Researcher: The target is UPF0125 protein F4219_06165 from a Gammaproteobacteria bacterium, and the binder is an antibody Fv.

Target: MRVNVVYAVVGQAWEVDLECPTGTRVIEAVELALEENEFKEVELKGEETFAVWNEVVRRSHVLQDGDRLEILRDLVVSPMERRRMYAKLNKPDPD

Starting design: VH: QVQLVETGGGLVQPGGSLRLSCEASEISLRKFDMTWVRQAPGKGLEWVSLITTSGDTYLSDSLKGRFTVSRDNSKNTMNLEMNSLRAGDTAVYYCARELNFQNGPITVWGQGTTVTVSS VL: AIQLTQSPSSLSASVGDRVTITCQATHDIDDELNWYQQKPGKAPKLLIYDAKNLKTGVPSRFSGSGFGTTFTFTISSLQPEDIATYFCHQVENNLSIFGPGTKVEIK

In silico complex, binder last:
Amino acid sequence: MRVNVVYAVVGQAWEVDLECPTGTRVIEAVELALEENEFKEVELKGEETFAVWNEVVRRSHVLQDGDRLEILRDLVVSPMERRRMYAKLNKPDPD
Amino acid sequence: QVQLVETGGGLVQPGGSLRLSCEASEISLRKFDMTWVRQAPGKGLEWVSLITTSGDTYLSDSLKGRFTVSRDNSKNTMNLEMNSLRAGDTAVYYCARELNFQNGPITVWGQGTTVTVSS
Amino acid sequence: AIQLTQSPSSLSASVGDRVTITCQATHDIDDELNWYQQKPGKAPKLLIYDAKNLKTGVPSRFSGSGFGTTFTFTISSLQPEDIATYFCHQVENNLSIFGPGTKVEIK
Repeated sequence: MRVNVVYAVVGQAWEVDLECPTGTRVIEAVELALEENEFKEVELKGEETFAVWNEVVRRSHVLQDGDRLEILRDLVVSPMERRRMYAKLNKPDPD
Repeated sequence: QVQLVETGGGLVQPGGSLRLSCEASEISLRKFDMTWVRQAPGKGLEWVSLITTSGDTYLSDSLKGRFTVSRDNSKNTMNLEMNSLRAGDTAVYYCARELNFQNGPITVWGQGTTVTVSS
Repeated sequence: AIQLTQSPSSLSASVGDRVTITCQATHDIDDELNWYQQKPGKAPKLLIYDAKNLKTGVPSRFSGSGFGTTFTFTISSLQPEDIATYFCHQVENNLSIFGPGTKVEIK
């Protein structure tokens, strides 16, 4: 199962593609992502929230093949802020 | 693939001191909340301490004043300073990694190092 | 401070039996309870987090349930490799608390 994990803050973003077992949950995918070289500089503060395709999810949410998992610092991210995050990743907004 | 390795265990007399170290392979310890858990012979698991990614430290109430947890980012180690040791401190000491989310589970354990406090 | 109790403290069962372990908390902890397996001579291993969520790679014969103060851990069909001590665990305000453990043996 393939999942794309993104962590973005103002001015910086990190992204990694994971190959993980079917049934992998958000918290497990985040742990795997933090072990990847692409995330070597990533330091989470423990206040982050999670979204899959712009929908807020719990840390126990089961991921599906092809999901894009976003790690967010703020529980509420405006649509304009979200679009700026994607622009810094050089990727279009999936919506 | 991530491994935690504890060192510094051994035999010490009551009132003595030891310093335990935990070293990680393939990951920076500062990225995760890190904990010490101990297990006396034939007994259950007892939480000892936590150091968070922000550097805040927490200790079991019964161990405050005798034990200190710290992290050395330059060596990629977590340390447990144990002073005024007693027979009741005899245990296997595990280094462990938590996810740094509030109330998160322990996801990686070391194999432990043995501390024996005996006259 | 919260306390966790487990019952039974030990049990002996045959291969293929259903095994059930109960963990009780002195306060309501919602679903914030984890289960660990410790095989003889080994470090503990996470099996279940947040009461019911099976960690990836853990066999499906393991399950958990509960909310509030009472939690149940079940092995649907005991296997020889399941000989271990099982611990419940909770974190509250960065303070980690373990249950006393349940030793599971094959008779």

How does it sit?

Modeller: Heavy CDR-H3 lies against target Ile27, Val30, Leu44 and Phe50. CDR-H1 meets the helix bearing Leu34 and Glu35, while light CDR-L2 sits by Arg25, Glu28 and Arg59. All structures and binding outcomes here are computed, not measured. Numbering is sequential along each chain; antibody residues are marked heavy or light, and the rest are the target's.

Researcher: How would you rate heavy Gln102→Pro, in CDR-H3?

Modeller: Neutral, the prediction says. Either residue hydrogen-bonds to Arg59 through its backbone, so the glutamine side chain seems dispensable. Heavy Pro105 loses touch with Ile27, and the starting design remains the current lead.

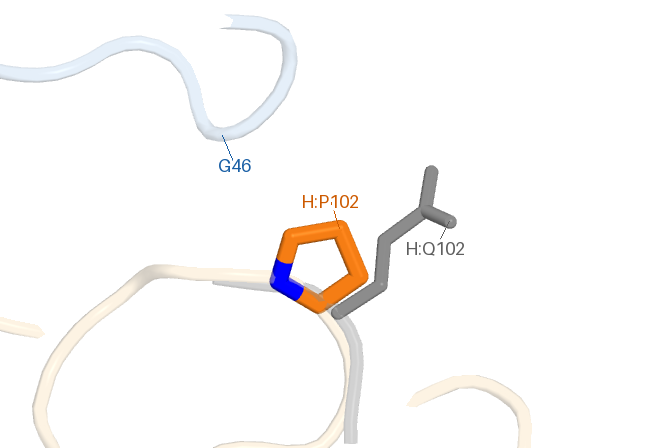
Heavy Gln102→Pro near Gly46, with the old side chain gray, the new one orange and the target blue. In every panel, a dashed line is a polar contact in that particular model; the text follows the consensus of the predictions, so the two can differ.

Researcher: Does the binder attach better after heavy Arg97→Ser, at the base of CDR-H3?

Modeller: No, it is predicted to attach less well. The arginine forms salt bridges with Glu31 and Glu35, which a short, neutral serine cannot replace. The variant has no reliable pose, so that explanation is an inference.

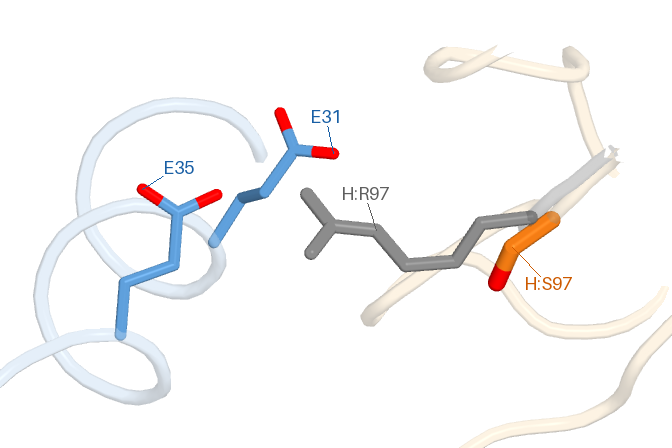
Heavy Arg97→Ser by Glu31 and Glu35, with the variant laid onto the earlier pose.

Researcher: Do light Asp31→Gly and light Tyr49→Lys push affinity up or down?

Modeller: Down, as modelled, and the pose becomes uncertain. Light Asp31 has no steady contact, whereas framework light Tyr49 rests against Arg25, Ile27 and Glu28, hydrogen-bonding to the last. Losing that ring is a plausible cause, but the changes come together.

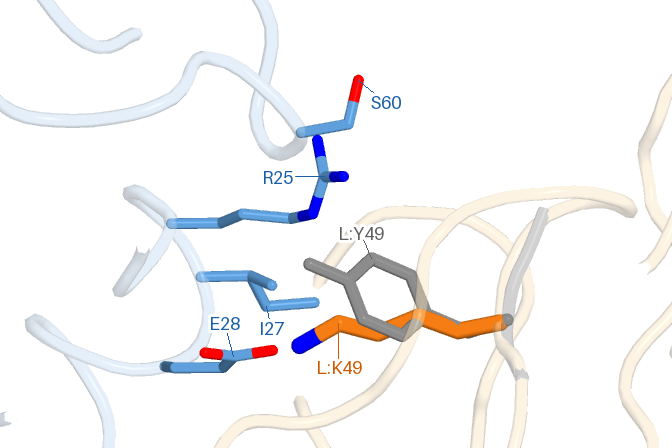
Light Tyr49→Lys by Arg25, Ile27, Glu28 and Ser60, with the variant laid onto the earlier pose.

Researcher: With light Val91→Asn, in CDR-L3, is binding tightened or loosened?

Modeller: Tightened, by the look of the prediction. Neither residue holds a contact with the target, so the contacts don't explain it. This variant becomes the current lead.

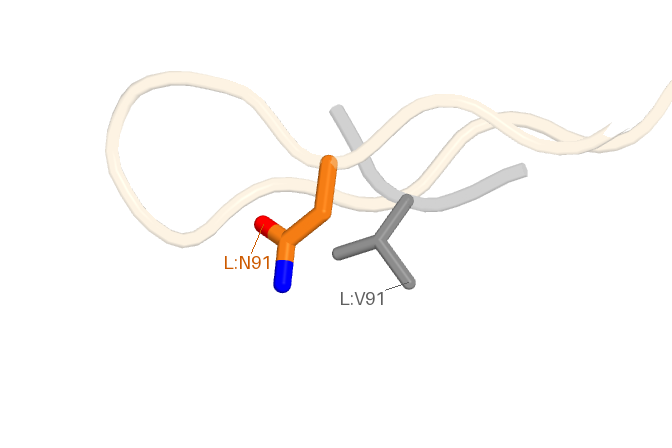
Light Val91→Asn, with no target residue close enough to draw.

Researcher: Rate heavy Leu99→Tyr, in CDR-H3.

Modeller: Harmful, according to the model. Leucine sits against Ile27 and Glu31. Tyrosine also reaches Val30 and Arg59, but heavy Phe101 loses Ile27 and light Tyr49 loses its hydrogen bond to Glu28. The bulkier ring may be unsettling its neighbours.

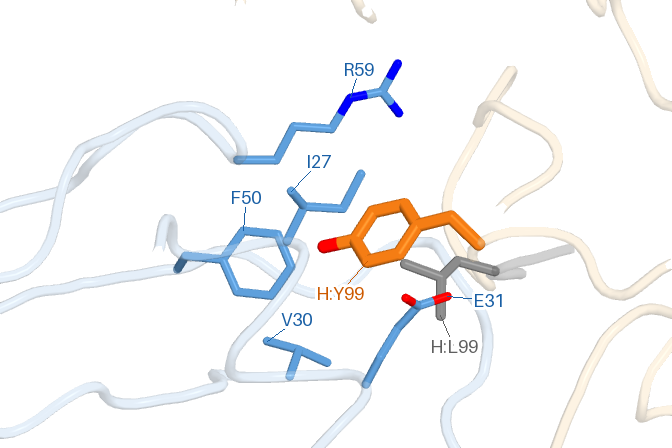
Heavy Leu99→Tyr among Ile27, Val30, Glu31, Phe50 and Arg59.

Researcher: Is attachment better after heavy Gly104→Ala, in the same loop?

Modeller: Yes, it is predicted to be better. Both residues merely graze Arg59, but heavy Leu99 now reaches Val30 and Leu44, while some contacts go, including heavy Phe101 with Ile27. Alanine restricts the backbone and may steady the loop. It joins the current lead.

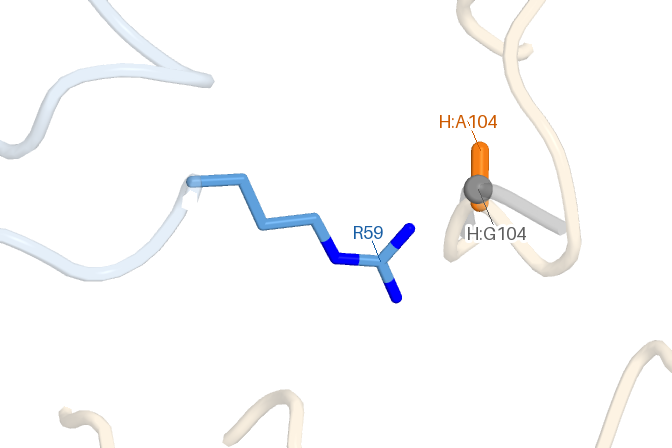
Heavy Gly104→Ala near Arg59.

Researcher: Does heavy Phe101→Leu move affinity up or down?

Modeller: Neither direction, the model suggests. In the current lead, this CDR-H3 ring lies along Gly46, Glu47, Glu48 and Phe50. Leucine meets Ile27, Leu44 and Phe50 instead, so a smaller hydrophobic group apparently serves equally well. It isn't carried forward here.

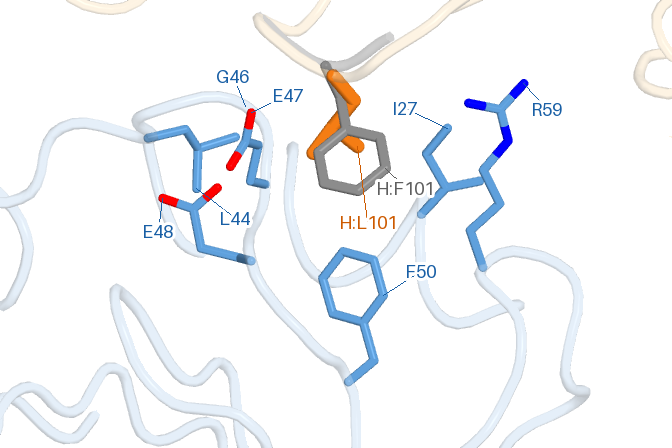
Heavy Phe101→Leu amid Ile27, Leu44, Gly46, Glu47, Glu48 and Phe50.

Researcher: Does heavy Phe101→Lys tighten or loosen binding?

Modeller: It loosens predicted binding greatly. Lysine gives up the ring's contacts and lies against Arg59, another positive residue, while heavy Leu99 loses Leu44. Since leucine is tolerated, the position probably needs hydrophobic character rather than a ring.

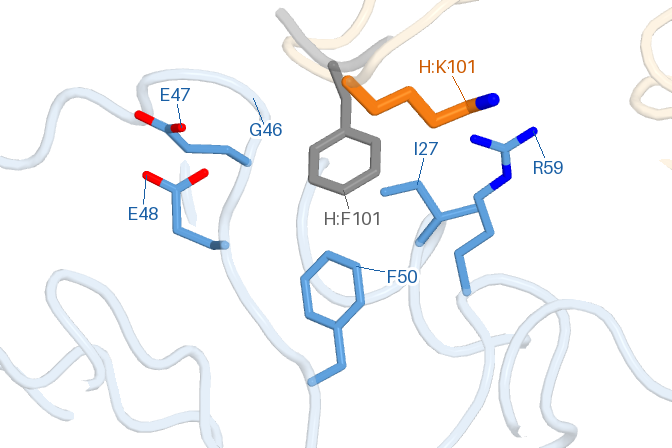
Heavy Phe101→Lys near Ile27, Gly46, Glu47, Glu48, Phe50 and Arg59.

Researcher: How does heavy Leu99→Tyr rate now that heavy Ala104 is present?

Modeller: Very harmful, in the prediction. Leucine here nestles among Ile27, Val30, Glu31 and Leu44, and with tyrosine no dependable pose emerges. Again, the site seems too snug for the ring.

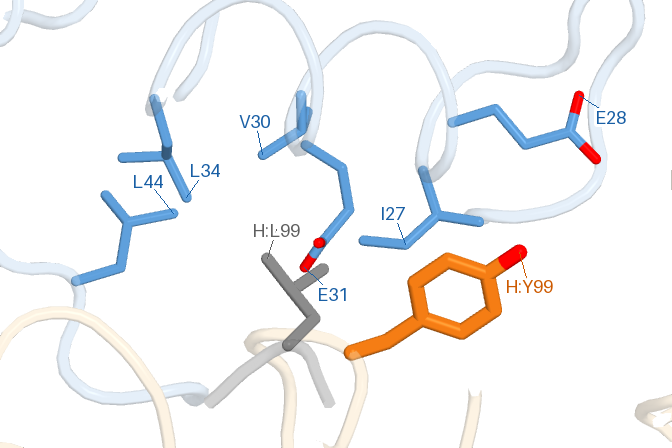
Heavy Leu99→Tyr by Ile27, Glu28, Val30, Glu31, Leu34 and Leu44.

Researcher: Does it attach better with heavy Ser28→Thr, heavy Leu99→Gly and light Glu32→Asp?

Modeller: No, far less well, as computed. Heavy Thr28 gains hydrogen bonds to Glu35, and light Asp32 a salt bridge to Arg59. But glycine only brushes Glu31, and heavy Arg97 loses its bridge there. Lost leucine packing may outweigh the polar gains, though no change is isolated.

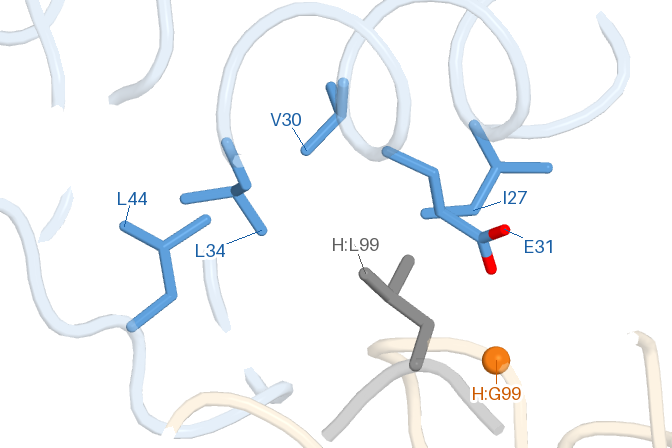
Heavy Leu99→Gly by Ile27, Val30, Glu31, Leu34 and Leu44.

Researcher: Which way does light Asn53→Arg, in CDR-L2, push affinity?

Modeller: Sharply down, in the model. Asparagine lies against Arg25 and hydrogen-bonds to it. Arginine bonds to Ser60 but brings positive charge close to Arg25 and Arg58, so repulsion is a likely cause.

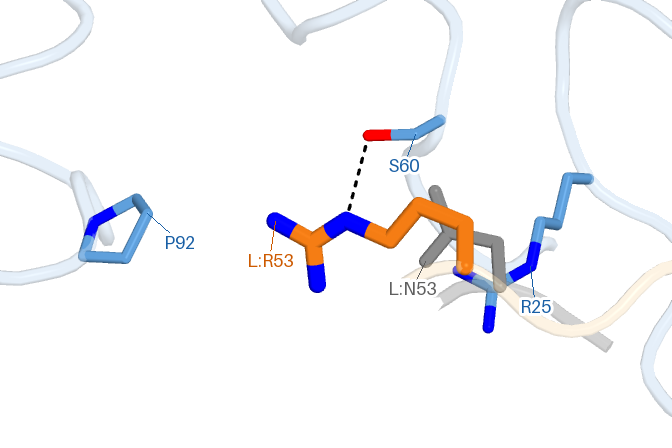
Light Asn53→Arg near Arg25, Ser60 and Pro92.

Researcher: Do heavy Phe101→Leu, heavy Gln102→Pro and light Lys52→Thr together tighten or loosen binding?

Modeller: They are predicted to tighten it. The leucine meets Ile27, Leu44 and Phe50, and the proline keeps the backbone bond to Arg59 while touching Gly46. Light Lys52 skims Asp93; threonine has no steady contact. Each heavy change was neutral alone, so either their pairing or the light change could be responsible. All three enter the current lead.

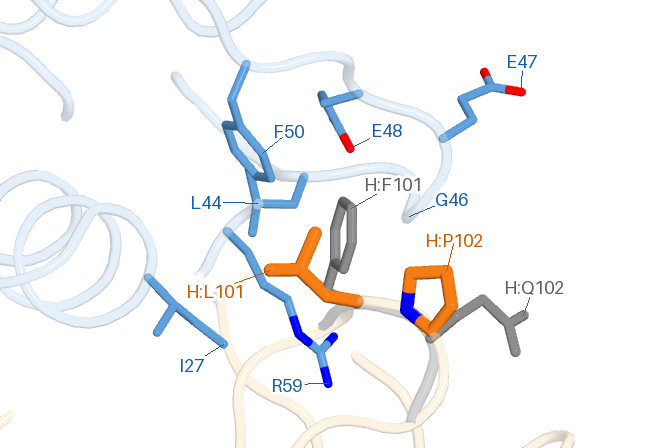
Heavy Phe101→Leu and Gln102→Pro near Ile27, Leu44, Gly46, Glu47, Glu48, Phe50 and Arg59.

Researcher: Rate heavy Ser28→Lys with light Asp30→Arg and light Asn93→Gly.

Modeller: Most likely neutral, by the prediction. None of these loop positions holds a target contact before or after, which may be why the added charge matters little. The current lead stays.

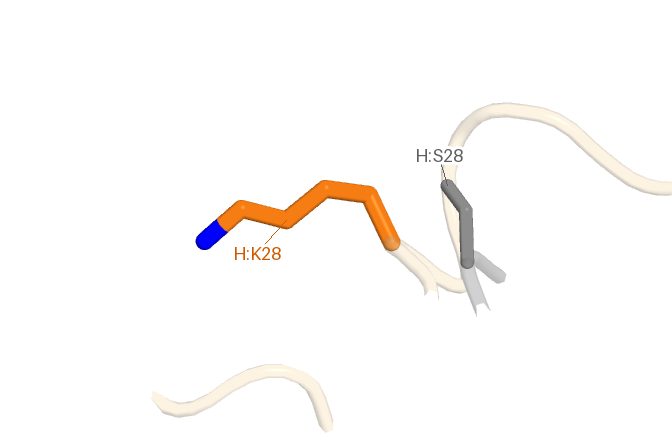
Heavy Ser28→Lys, with the old binder laid onto the new pose and no target residue close enough to draw.

Researcher: Is attachment better after heavy Phe32→Arg, in CDR-H1?

Modeller: No, it is modelled as far worse. The ring rests on Leu34. Arginine bridges to Glu31 and Glu35 instead, while heavy Arg97 loses Glu35 and heavy Thr107 loses its hydrogen bond to Glu31. It seems to sacrifice hydrophobic contact to compete for partners already taken.

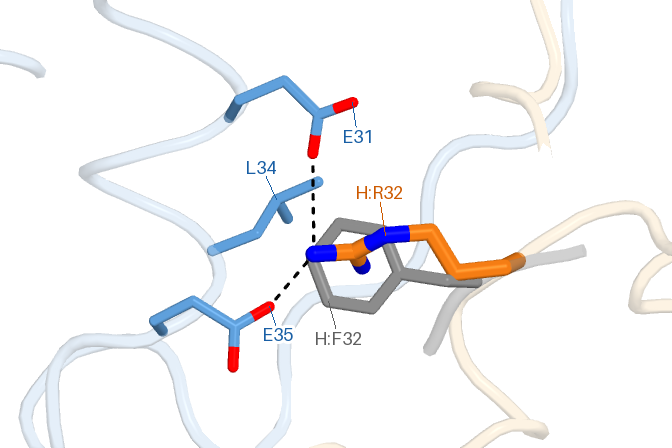
Heavy Phe32→Arg by Glu31, Leu34 and Glu35.

Researcher: Do heavy Arg30→Ser, heavy Lys31→Ile and light Asn53→Tyr send affinity up or down?

Modeller: Down, by the prediction. Serine gives up heavy Arg30's salt bridge to Glu43 and its bond to the Lys40 backbone. Isoleucine touches Leu34 but cannot make heavy Lys31's hydrogen bonds to the Leu34 and Phe39 backbones. Tyrosine keeps Arg25 and adds Ser60. The lost polar bonds may be the cost, but the effects can't be separated.

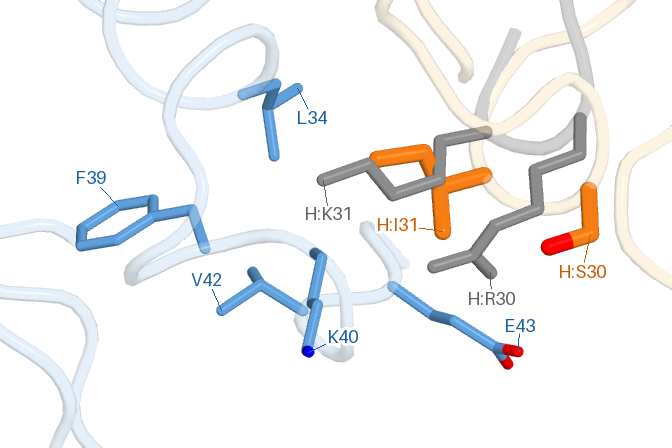
Heavy Arg30→Ser and Lys31→Ile by Leu34, Phe39, Lys40, Val42 and Glu43.

Researcher: With heavy Glu98→Ser and light Glu32→Asn, is binding tightened or loosened?

Modeller: Tightened, as computed. Neither position has a steady target contact before or after, though heavy Leu101 gains Gly46 and heavy Arg30 loses Lys40. Shedding negative charge might suit this glutamate-rich site, but the contacts don't settle it. Both changes join the current lead.

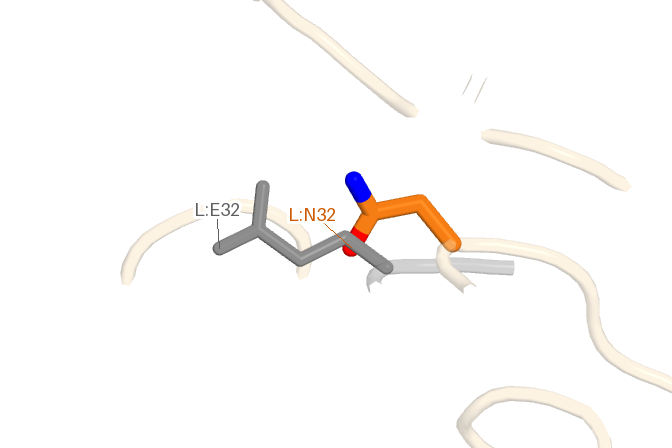
Light Glu32→Asn, with no target residue close enough to draw.

Researcher: Which design comes out best overall?

Modeller: That one, predicted to bind far better than the start, with a confidently modelled interface. It carries heavy Ser98, Leu101, Pro102 and Ala104, and light Asn32, Thr52 and Asn91.

Final design: VH: QVQLVETGGGLVQPGGSLRLSCEASEISLRKFDMTWVRQAPGKGLEWVSLITTSGDTYLSDSLKGRFTVSRDNSKNTMNLEMNSLRAGDTAVYYCARSLNLPNAPITVWGQGTTVTVSS VL: AIQLTQSPSSLSASVGDRVTITCQATHDIDDNLNWYQQKPGKAPKLLIYDATNLKTGVPSRFSGSGFGTTFTFTISSLQPEDIATYFCHQNENNLSIFGPGTKVEIK

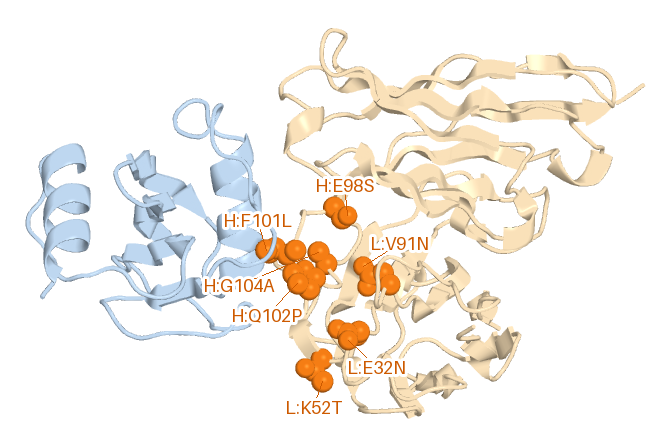
The final complex, with the target pale blue, the binder pale orange and side chains that differ from the start as orange spheres.

Researcher: What does this target want from a binder?

Modeller: The predictions favor hydrophobic side chains of the right size over Ile27, Val30, Leu44 and Phe50: leucine at heavy 99, and leucine or phenylalanine at heavy 101. Heavy Phe32 covers Leu34, and heavy Arg97 pairs with Glu31 and Glu35. Less directly, they support keeping heavy Arg30 and Lys31 as basic hydrogen-bond donors, and light Tyr49 against Ile27 and Glu28. Alanine is preferred to glycine at heavy 104, and positions outside the contacts can help too.

They disfavor tyrosine and probably glycine at heavy 99, positive charge replacing hydrophobic contact at heavy 32 or 101, and arginine at light 53 beside the target's own arginines. New salt bridges are not expected to help when they displace existing packing.